This target is 2-C-methyl-D-erythritol 4-phosphate cytidylyltransferase from the Nitrospinae/Tectomicrobia group, an enzyme of the pathway many bacteria use to make isoprenoid precursors. The binder is a small helical protein of 92 residues. Every structure and outcome described here was computed by a prediction model, and none has been tested in the laboratory.

Target sequence: MATESSPGPRREETLPPPSRVGAVVPAAGRGARLPGAVPKQFRPLGGLPLLWHPLYRLARSGAVGSIVLVLPPGSLGALGLPKDLGLSVQVTEGGARRQDSVERGLFALPPEVEWAVVHDGARPLLPPALVRACLEGALETGASLAALPVSDTVKRGGPGGFAEGTVPRDGLWLAQTPQVARRELLEKALRAARDEGREGTDEAALLEAIGVRVRLVPGDPMNLKVTRPEDLALAEAYLALSKEGGGA

Starting binder: MSSMEQIEKMAEEGASAQEMADKANELAEKGELAYALYAMELMINKAFNEGEGFEEALRLIQEFYEKHKDKMNDGYKEWAESMIDNLEEELQ

Backbone model:
């Protein structure tokens, strides 16, 4: 039992216990509805299934007590799960959209979970410390996301494929995951989006639409989303350079 | 074409369970155990997607595992055993 030793702990200094924190890992890519589609989230990385990496990294964060992995329909039986995570992993089937998959994962979380950590299954190199930073960043307003400041000049494209202008990049960020929210807030955001027929590109967008302020937490370039063969090669290179990540 | 691209193309083109297992054995003989296991996983995924062929899939992964397990580290063994466990549960 970990308790604050200081009188009246401040919200930013106290993380919830792992039993109140659950991760939702959407990995139900679009290929699930097309005959013959290969579930590319099963590709090997560092000698193990790509999807095992974020599970290990979430477990190693010490901040998460349970995981719901959301897979394409029909893939549940094929995926092997690591047995040595030290926490429960539940598997459920995804929906038509990423948003639907997140909603299904959220509803599968144990009833005692108060905080949802949503993390893309295609981001295998999640630094465990980033999970804790996002959870801490979420304490004030109930929501946070990992993100990177934009470093390249941003152009607005126009008709015919010509640049119409340069967008000032100060204050612009590229969203990553984890995206962390109080469970009740994310449920509310998802419900509002469904009632309005609205789709959000990520959890933060859904929360913003209902007026929740979402804390930007500095992410990590290593925490890339693996969607193309080039991304997988880069992820392999990052693994080869990292000696402290502790494994797979 | 890389081993991964070859395996994925075979699966997308509807390669049989035996064809995928033959490819996996070829890769394992060349020391590419991770890609061999990936090929076996895609074979098994096809069986689950189609809802049939589970007994053949189980035989093939068990034969592969018995043939190559002495060259596997603990991670590879866990990966292979999880595939076997999933198929055994389906057939019960």
């Amino acid at each position: 039992m970990a308790t604050e030793s200081s009188p009246g702990p401040r919200r930013e200094e106290t993380l919830p216990p792992p039993s109140r924190v659950g991760a939702v890992v959407p990995a139900a890519g679009r290929g699930a509805r097309l005959p013959g589609a290969v579930p590319k989230q099963f590709r090997p990385l560092g000698g193990l299934p790509l999807l095992w990496h974020p599970l290990y990294r979430l477990a190693r964060s010490g901040a998460v007590g349970s995981i719901v992995l959301v897979l394409p329909p029909g893939s549940l039986g094929a995926l092997g799960l690591p047995k040595d995570l030290g926490l429960s992993v539940q598997v459920t089937e995804g929906g038509a959209r990423r948003q639907d998959s997140v909603e299904r994962g959220l509803f599968a979380l144990p009833p005692e979970v108060e905080w949802a950590v949503v993390h893309d299954g295609a981001r295998p190199l999640l630094p465990p410390a980033l999970v804790r930073a996002c959870l801490e960043g979420a304490l004030e307003t109930g929501a946070s996301l990992a993100a990177l400041p934009v470093s390249d000049t941003v152009k607005r494209g126009g008709p015919g494929g010509f640049a119409e202008g340069t967008v000032p990049r100060d204050g612009l960020w590229l969203a990553q995951t984890p995206q962390v929210a109080r469970r009740e807030l994310l449920e509310k955001a998802l419900r509002a989006a469904r009632d309005e027929g609205r789709e959000g590109t990520d959890e933060a967008a859904l929360l913003e639409a209902i007026g929740v302020r979402v804390r930007l937490v500095p992410g990590d370039p290593m925490n890339l989303k693996v969607t193309r063969p080039e991304d997988l090669a880069l992820a392999e290179a990052y693994l080869a350079l990292s000696k402290e990540g502790g494994g797979a | 074409m890389s081993s991964m691209e070859q395996i994925e193309k075979m699966a997308e083109e509807g390669a049989s369970a035996q064809e995928m297992a033959d490819k996996a054995n070829e890769l394992a003989e060349k020391g590419e155990l991770a890609y061999a296991l990936y090929a076996m996983e895609l074979m098994i995924n096809k069986a689950f997607n189609e809802g049939e062929g589970f007994e053949e899939a189980l035989r093939l992964i068990q034969e592969f595992y018995e043939k190559h397990k002495d060259k596997m580290n603990d991670g590879y063994k866990e990966w292979a055993e999880s595939m076997i466990d999933n198929l055994e549960e389906e057939l019960q």

The site on the target combined loops with a few helical residues. Greasy and aromatic side chains (Val38, Pro39, Phe42, Pro44, Leu48, Pro49, Trp52) made up much of it, next to a glycine-rich loop from Gly74 to Leu81. Charge sat at Arg43, Lys83 and Asp84. The binder met this surface with its helices 1, 3 and 5: Glu8 of helix 1 reached target Arg43, Tyr38 of helix 3 lay on Phe42, Arg43 and Pro44, and Trp79 of helix 5 covered Pro44, Leu48, Pro49 and Trp52.

### Candidate 1: Y38W

Binder Tyr38, on helix 3, packed against target Phe42, Arg43 and Pro44. The substitution exchanged its ring for the larger, two-ring side chain of tryptophan.

By the model, this candidate was far less likely to bind, and the starting design remained the current lead. No reliable placement was predicted for Trp38, so its contacts cannot be read. The extra bulk may simply not have fitted there.

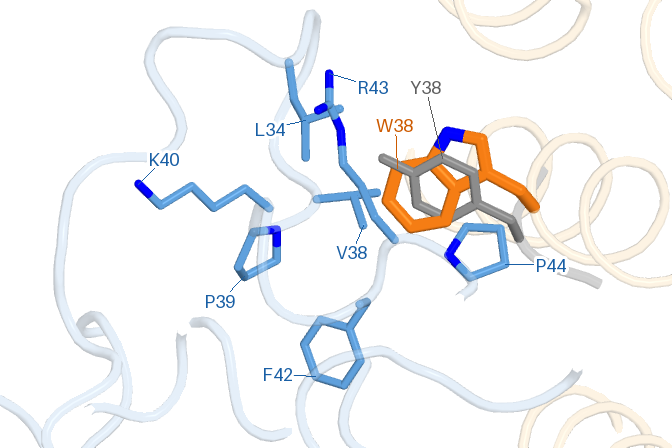
Close-up of Y38W, with the old side chain in gray, the new one in orange and target residues including Phe42, Arg43 and Pro44 in blue. Here and below, any dashes link polar atoms that lie close in one sampled model; some don't hold up in repeat predictions, and the text doesn't count them.

### Candidate 2: A34Q

Ala34 of the binder, also on helix 3, made only slight contact with target Pro44 and Gly47. Glutamine brought a longer, polar side chain.

The candidate scored far above the starting design and became the current lead. Gln34 packed against Pro44 and Gly47 and hydrogen-bonded to the backbone of Gly47, while binder Ser82 gained contact with Trp52. The likely reason is that a longer polar side chain could satisfy exposed loop backbone that alanine could not.

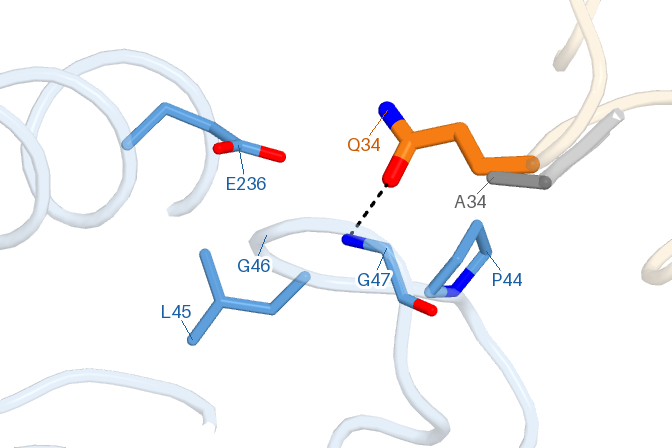
Close-up of A34Q beside target Pro44, Leu45, Gly46, Gly47 and Glu236.

### Candidate 3: W79M

In the current lead, binder Trp79 on helix 5 spread over target Pro44, Gly47, Leu48, Pro49 and Trp52. Methionine kept the greasy character but gave up the broad aromatic surface.

Predicted affinity decreased sharply, and the lead stood. Met79 touched only Leu48 and Pro49, and contacts on helix 3 thinned too: Gln34 no longer packed on Gly47, and Asn45 lost Phe42 and Ala78. A narrow, flexible chain probably could not cover what the tryptophan had covered.

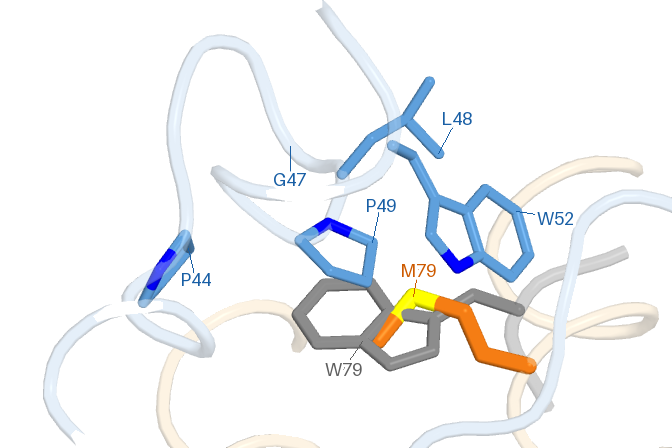
Close-up of W79M over target Pro44, Gly47, Leu48, Pro49 and Trp52.

### Candidate 4: W79Y

The same binder position, with the same starting contacts, was given tyrosine, which is aromatic but smaller than tryptophan and carries a hydroxyl.

This candidate scored below the current lead, though the drop was less severe than with methionine. Tyr79 held Pro49 and Trp52 but lost Pro44, Gly47 and Leu48. Nearby, Glu78 lost its hydrogen bond to target Tyr56 and its packing on Pro82, and Ser82 came away from Trp52. Lost ring area is again the plainest explanation.

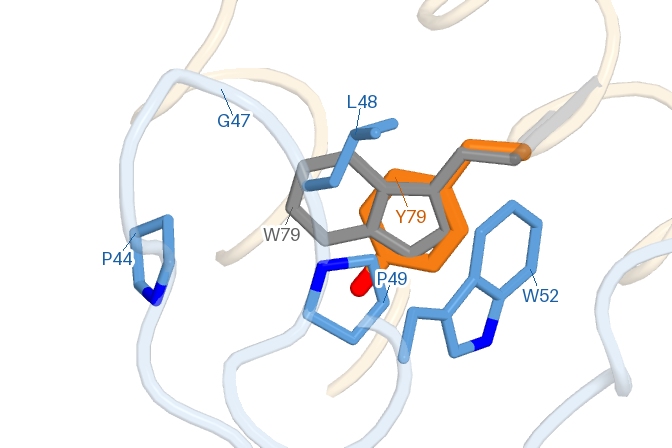
Close-up of W79Y over target Pro44, Gly47, Leu48, Pro49 and Trp52.

### Candidate 5: E78R

Glu78 of the binder, on helix 5, packed on target Trp52 and Pro82 and hydrogen-bonded to Tyr56 and to the backbone of Lys83. It also placed its negative charge close to target Asp84. Arginine reversed that charge.

The substitution was expected to help, and it was carried forward into a new current lead. Arg78 kept Trp52 and the hydrogen bond to Tyr56, and formed a salt bridge with Asp84. The binder's salt bridge to Lys83 passed from Asp85 to Glu89. Turning a repulsion into an attraction probably accounts for the gain.

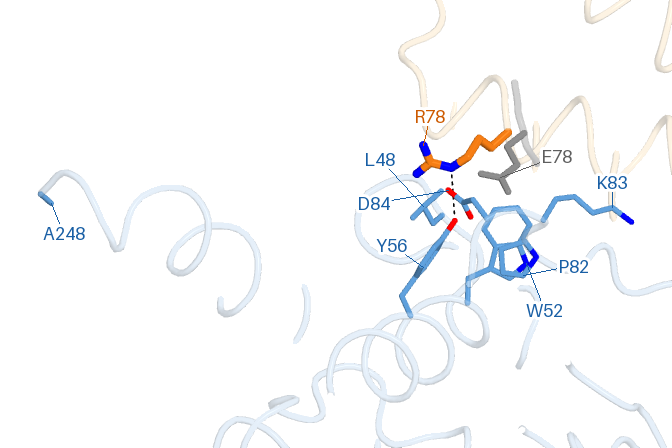
Close-up of E78R among target residues including Trp52, Tyr56, Pro82, Lys83 and Asp84.

### Candidate 6: S82T

Binder Ser82, near the end of the helix 5 contact surface, packed on target Trp52 and Gly80. Threonine added one methyl group and kept the hydroxyl.

The model rated it less likely to bind, so serine stayed. Thr82 touched the same two residues, and Gln34 even gained a hydrogen bond to target Glu236. The contacts do not explain the decline.

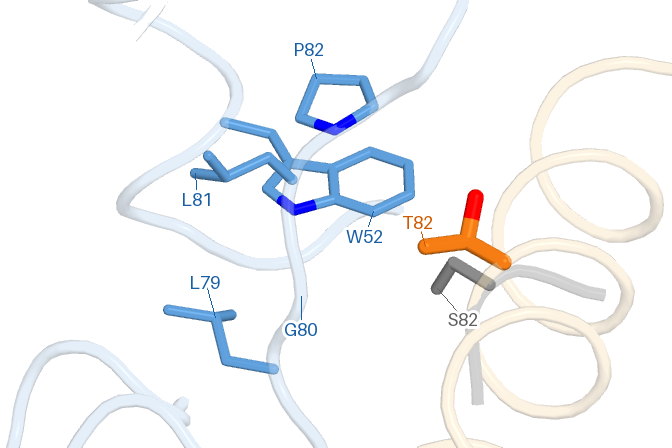
Close-up of S82T near target Trp52, Leu79, Gly80, Leu81 and Pro82.

### Candidate 7: E8M

Glu8, on helix 1 of the binder, packed on target Val38 and formed a salt bridge with Arg43. Methionine is of similar length but uncharged.

Predicted affinity fell a long way, and the current lead was unchanged. The model gave no trustworthy position for Met8, so its new contacts are unknown. What is certain is that methionine cannot pair with the positive charge of Arg43, and that loss probably mattered.

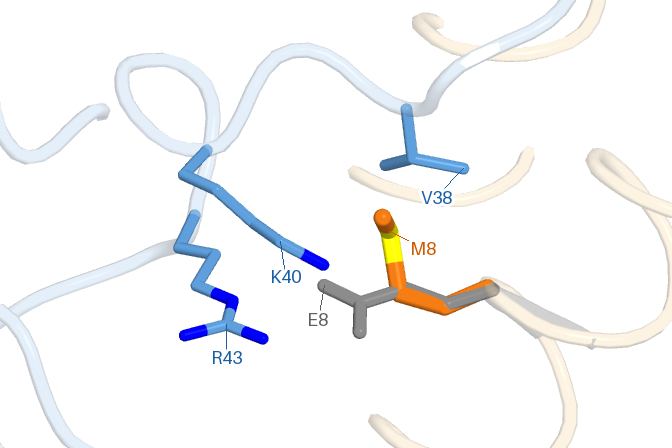
Close-up of E8M, laid onto the earlier design's pose, near target Val38, Lys40 and Arg43.

### Candidate 8: L42W

Leu42 sat on helix 3 of the binder and packed on target Val38. Tryptophan offered a much larger greasy surface at the same point.

It scored far below the current lead. Trp42 did reach both Ala37 and Val38, but Glu8 and Glu12 lost their packing on Val38, and Arg78 lost Trp52. The bulk seems to have displaced neighbors that were already well placed, costing more than it added.

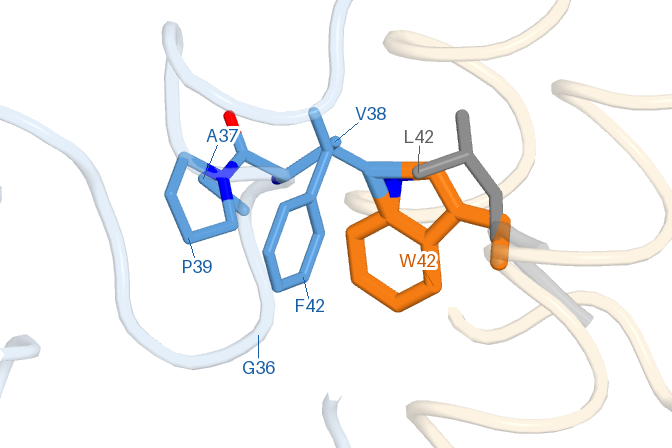
Close-up of L42W near target Gly36, Ala37, Val38, Pro39 and Phe42.

### Candidate 9: E8D

Position 8 of the binder was varied again, from the same glutamate contacts with target Val38 and Arg43. Aspartate kept the negative charge on a side chain one carbon shorter.

The substitution was expected to hurt, though less than methionine had, and glutamate was retained. Asp8 still packed on Val38, but the salt bridge to Arg43 was gone. Charge alone was apparently not enough; the side chain also needed the length to reach.

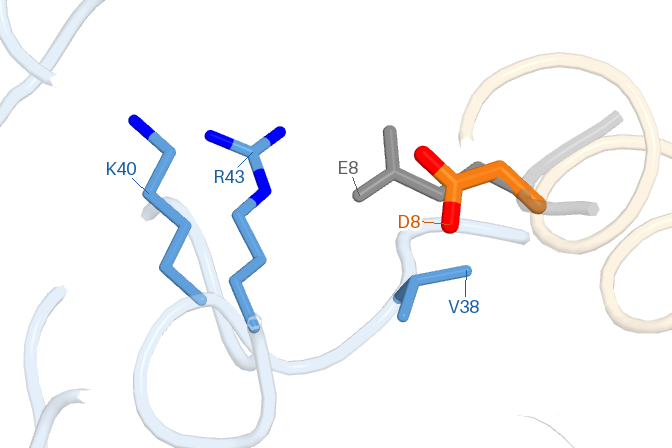
Close-up of E8D near target Val38, Lys40 and Arg43.

### Candidate 10: N45Y

Asn45, on helix 3 of the binder, packed on target Pro39, Phe42 and Ala78. Tyrosine replaced this small polar side chain with a large aromatic one.

Here the model's estimate rose, and N45Y joined A34Q and E78R in the current lead. Tyr45 kept all three contacts and added Ser75. An aromatic ring probably suits this largely greasy patch better than an amide.

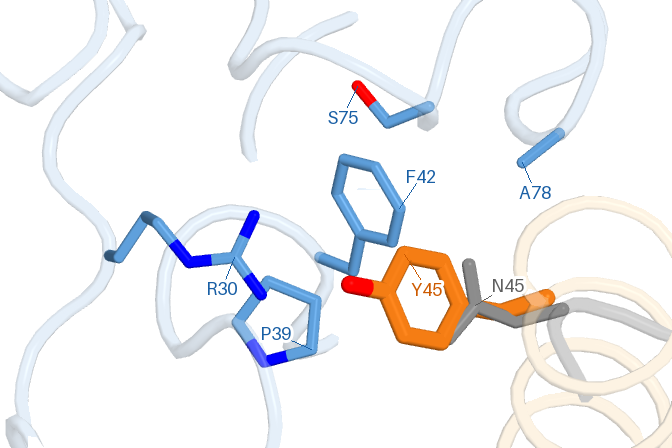
Close-up of N45Y among target Arg30, Pro39, Phe42, Ser75 and Ala78.

### Candidate 11: F48L

Phe48, one turn further along helix 3 of the binder, packed on target Gly77 and Ala78. Leucine was greasy too, but smaller and not aromatic.

The candidate fell below the current lead. Leu48 kept Ala78 and lost Gly77; elsewhere, Trp79 regained Trp52 while Gln34 lost a hydrogen bond to the backbone of Gly46. The smaller side chain probably covered less of the glycine-rich loop.

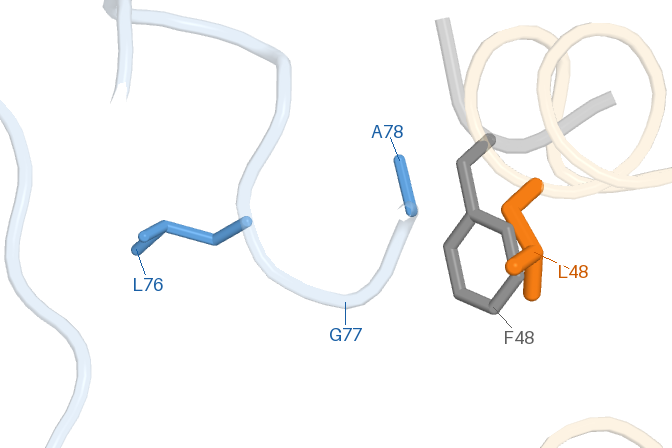
Close-up of F48L against target Leu76, Gly77 and Ala78.

### Candidate 12: G75A

Gly75, on helix 5 of the binder, only grazed target Leu48. Alanine added a single methyl group.

Predicted affinity decreased, and glycine was kept. Ala75 did pack on Leu48, yet Gln34 lost its hydrogen bond to the backbone of Gly46. One possibility is that the helix sits so close here that even a methyl group crowds it.

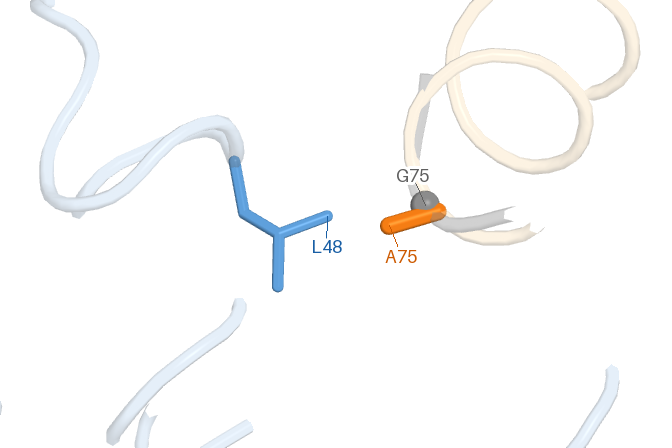
Close-up of G75A facing target Leu48.

### Candidate 13: Y35W

Tyr35 of the binder, on helix 3, packed on target Pro44. Tryptophan enlarged the ring system.

The model saw essentially no difference, so the lead kept its tyrosine. Trp35 packed on Pro44 just as before, while Met4 lost its contact with target Leu232. Either aromatic ring seems able to cover the proline.

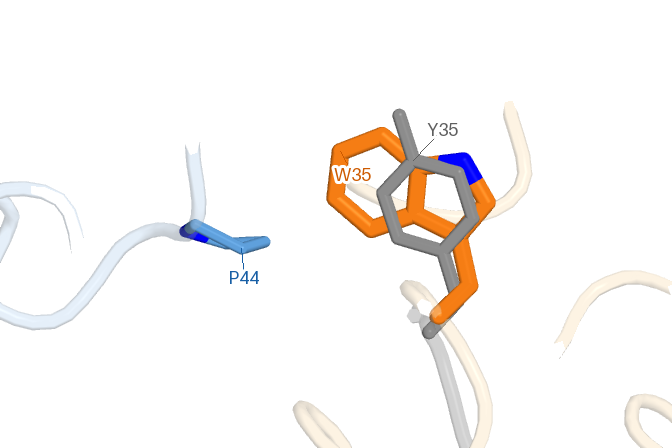
Close-up of Y35W against target Pro44.

### Candidate 14: Y45F

The tyrosine introduced at binder position 45 packed on target Pro39, Phe42, Ser75 and Ala78. Phenylalanine kept the ring and removed only the hydroxyl.

The score barely moved, and Tyr45 stayed in the lead. Phe45 made the same four contacts, which suggests that the ring, not the hydroxyl, does most of the work.

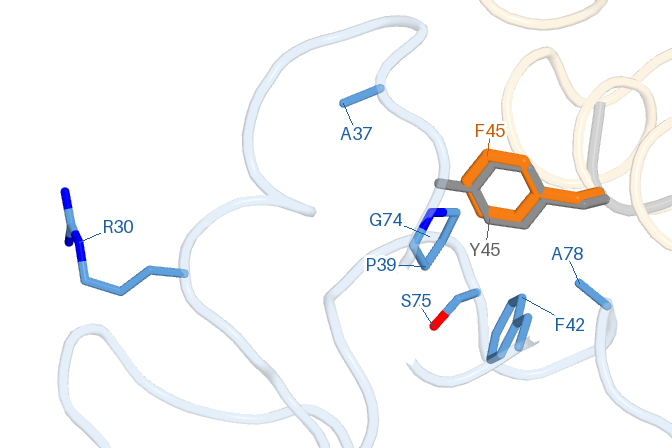
Close-up of Y45F among target residues including Pro39, Phe42, Ser75 and Ala78.

### Candidate 15: G75W

Binder Gly75, with its slight contact to target Leu48, was tried once more, this time with the largest side chain available.

This one was far less likely to bind, by the model, and the lead was left as it was. Trp75 packed on Leu48 and Tyr56, but Gln34 lost its hydrogen bond to the Gly46 backbone and Arg78 lost its hydrogen bond to Tyr56. Crowding is again the likely cause, and it would fit the milder loss with alanine.

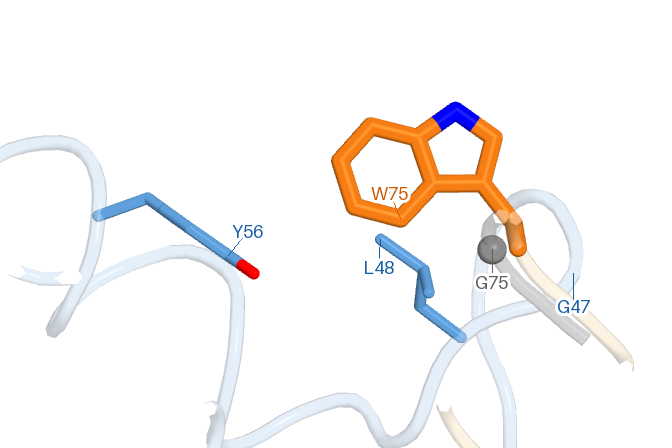
Close-up of G75W near target Gly47, Leu48 and Tyr56.

### The overall best

The best design carried A34Q, E78R and N45Y, and it scored far above the starting binder.

Final design: MSSMEQIEKMAEEGASAQEMADKANELAEKGELQYALYAMELMIYKAFNEGEGFEEALRLIQEFYEKHKDKMNDGYKRWAESMIDNLEEELQ

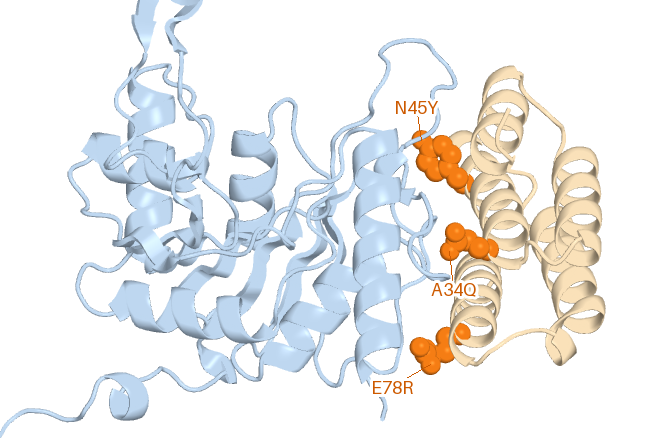
The whole final complex, with the target in pale blue, the binder in pale orange and the side chains that differ from the start as orange spheres.

### What this target wants from a binder

The predictions favor broad aromatic cover over the target's greasy surface. At binder position 79, tryptophan was preferred to both tyrosine and methionine over the stretch from Pro44 to Trp52. Position 45 wants an aromatic ring against Pro39, Phe42 and Ala78, with or without a hydroxyl, and position 48 favors phenylalanine over leucine beside Gly77 and Ala78. Position 35 accepts tyrosine or tryptophan on Pro44.

Bigger is not always better. Tyrosine at 38 and leucine at 42 were both strongly preferred to tryptophan, and glycine at 75 to either larger residue tried. Serine at 82 was favored over threonine, for reasons the contacts leave open.

Polar side chains should answer specific partners. Position 8 needs both the negative charge and the length of glutamate to pair with Arg43. Position 78 favors a positive charge facing Asp84, and position 34 a side chain such as glutamine that can hydrogen-bond to the loop backbone at Gly46 and Gly47. What to avoid, then, is like charge beside Asp84, an uncharged or shortened side chain opposite Arg43, and added bulk where the helices already sit close. Met4, Glu12, Tyr76, Asp85 and Asn86 also touch the target in the final model but were never varied, so their importance remains open.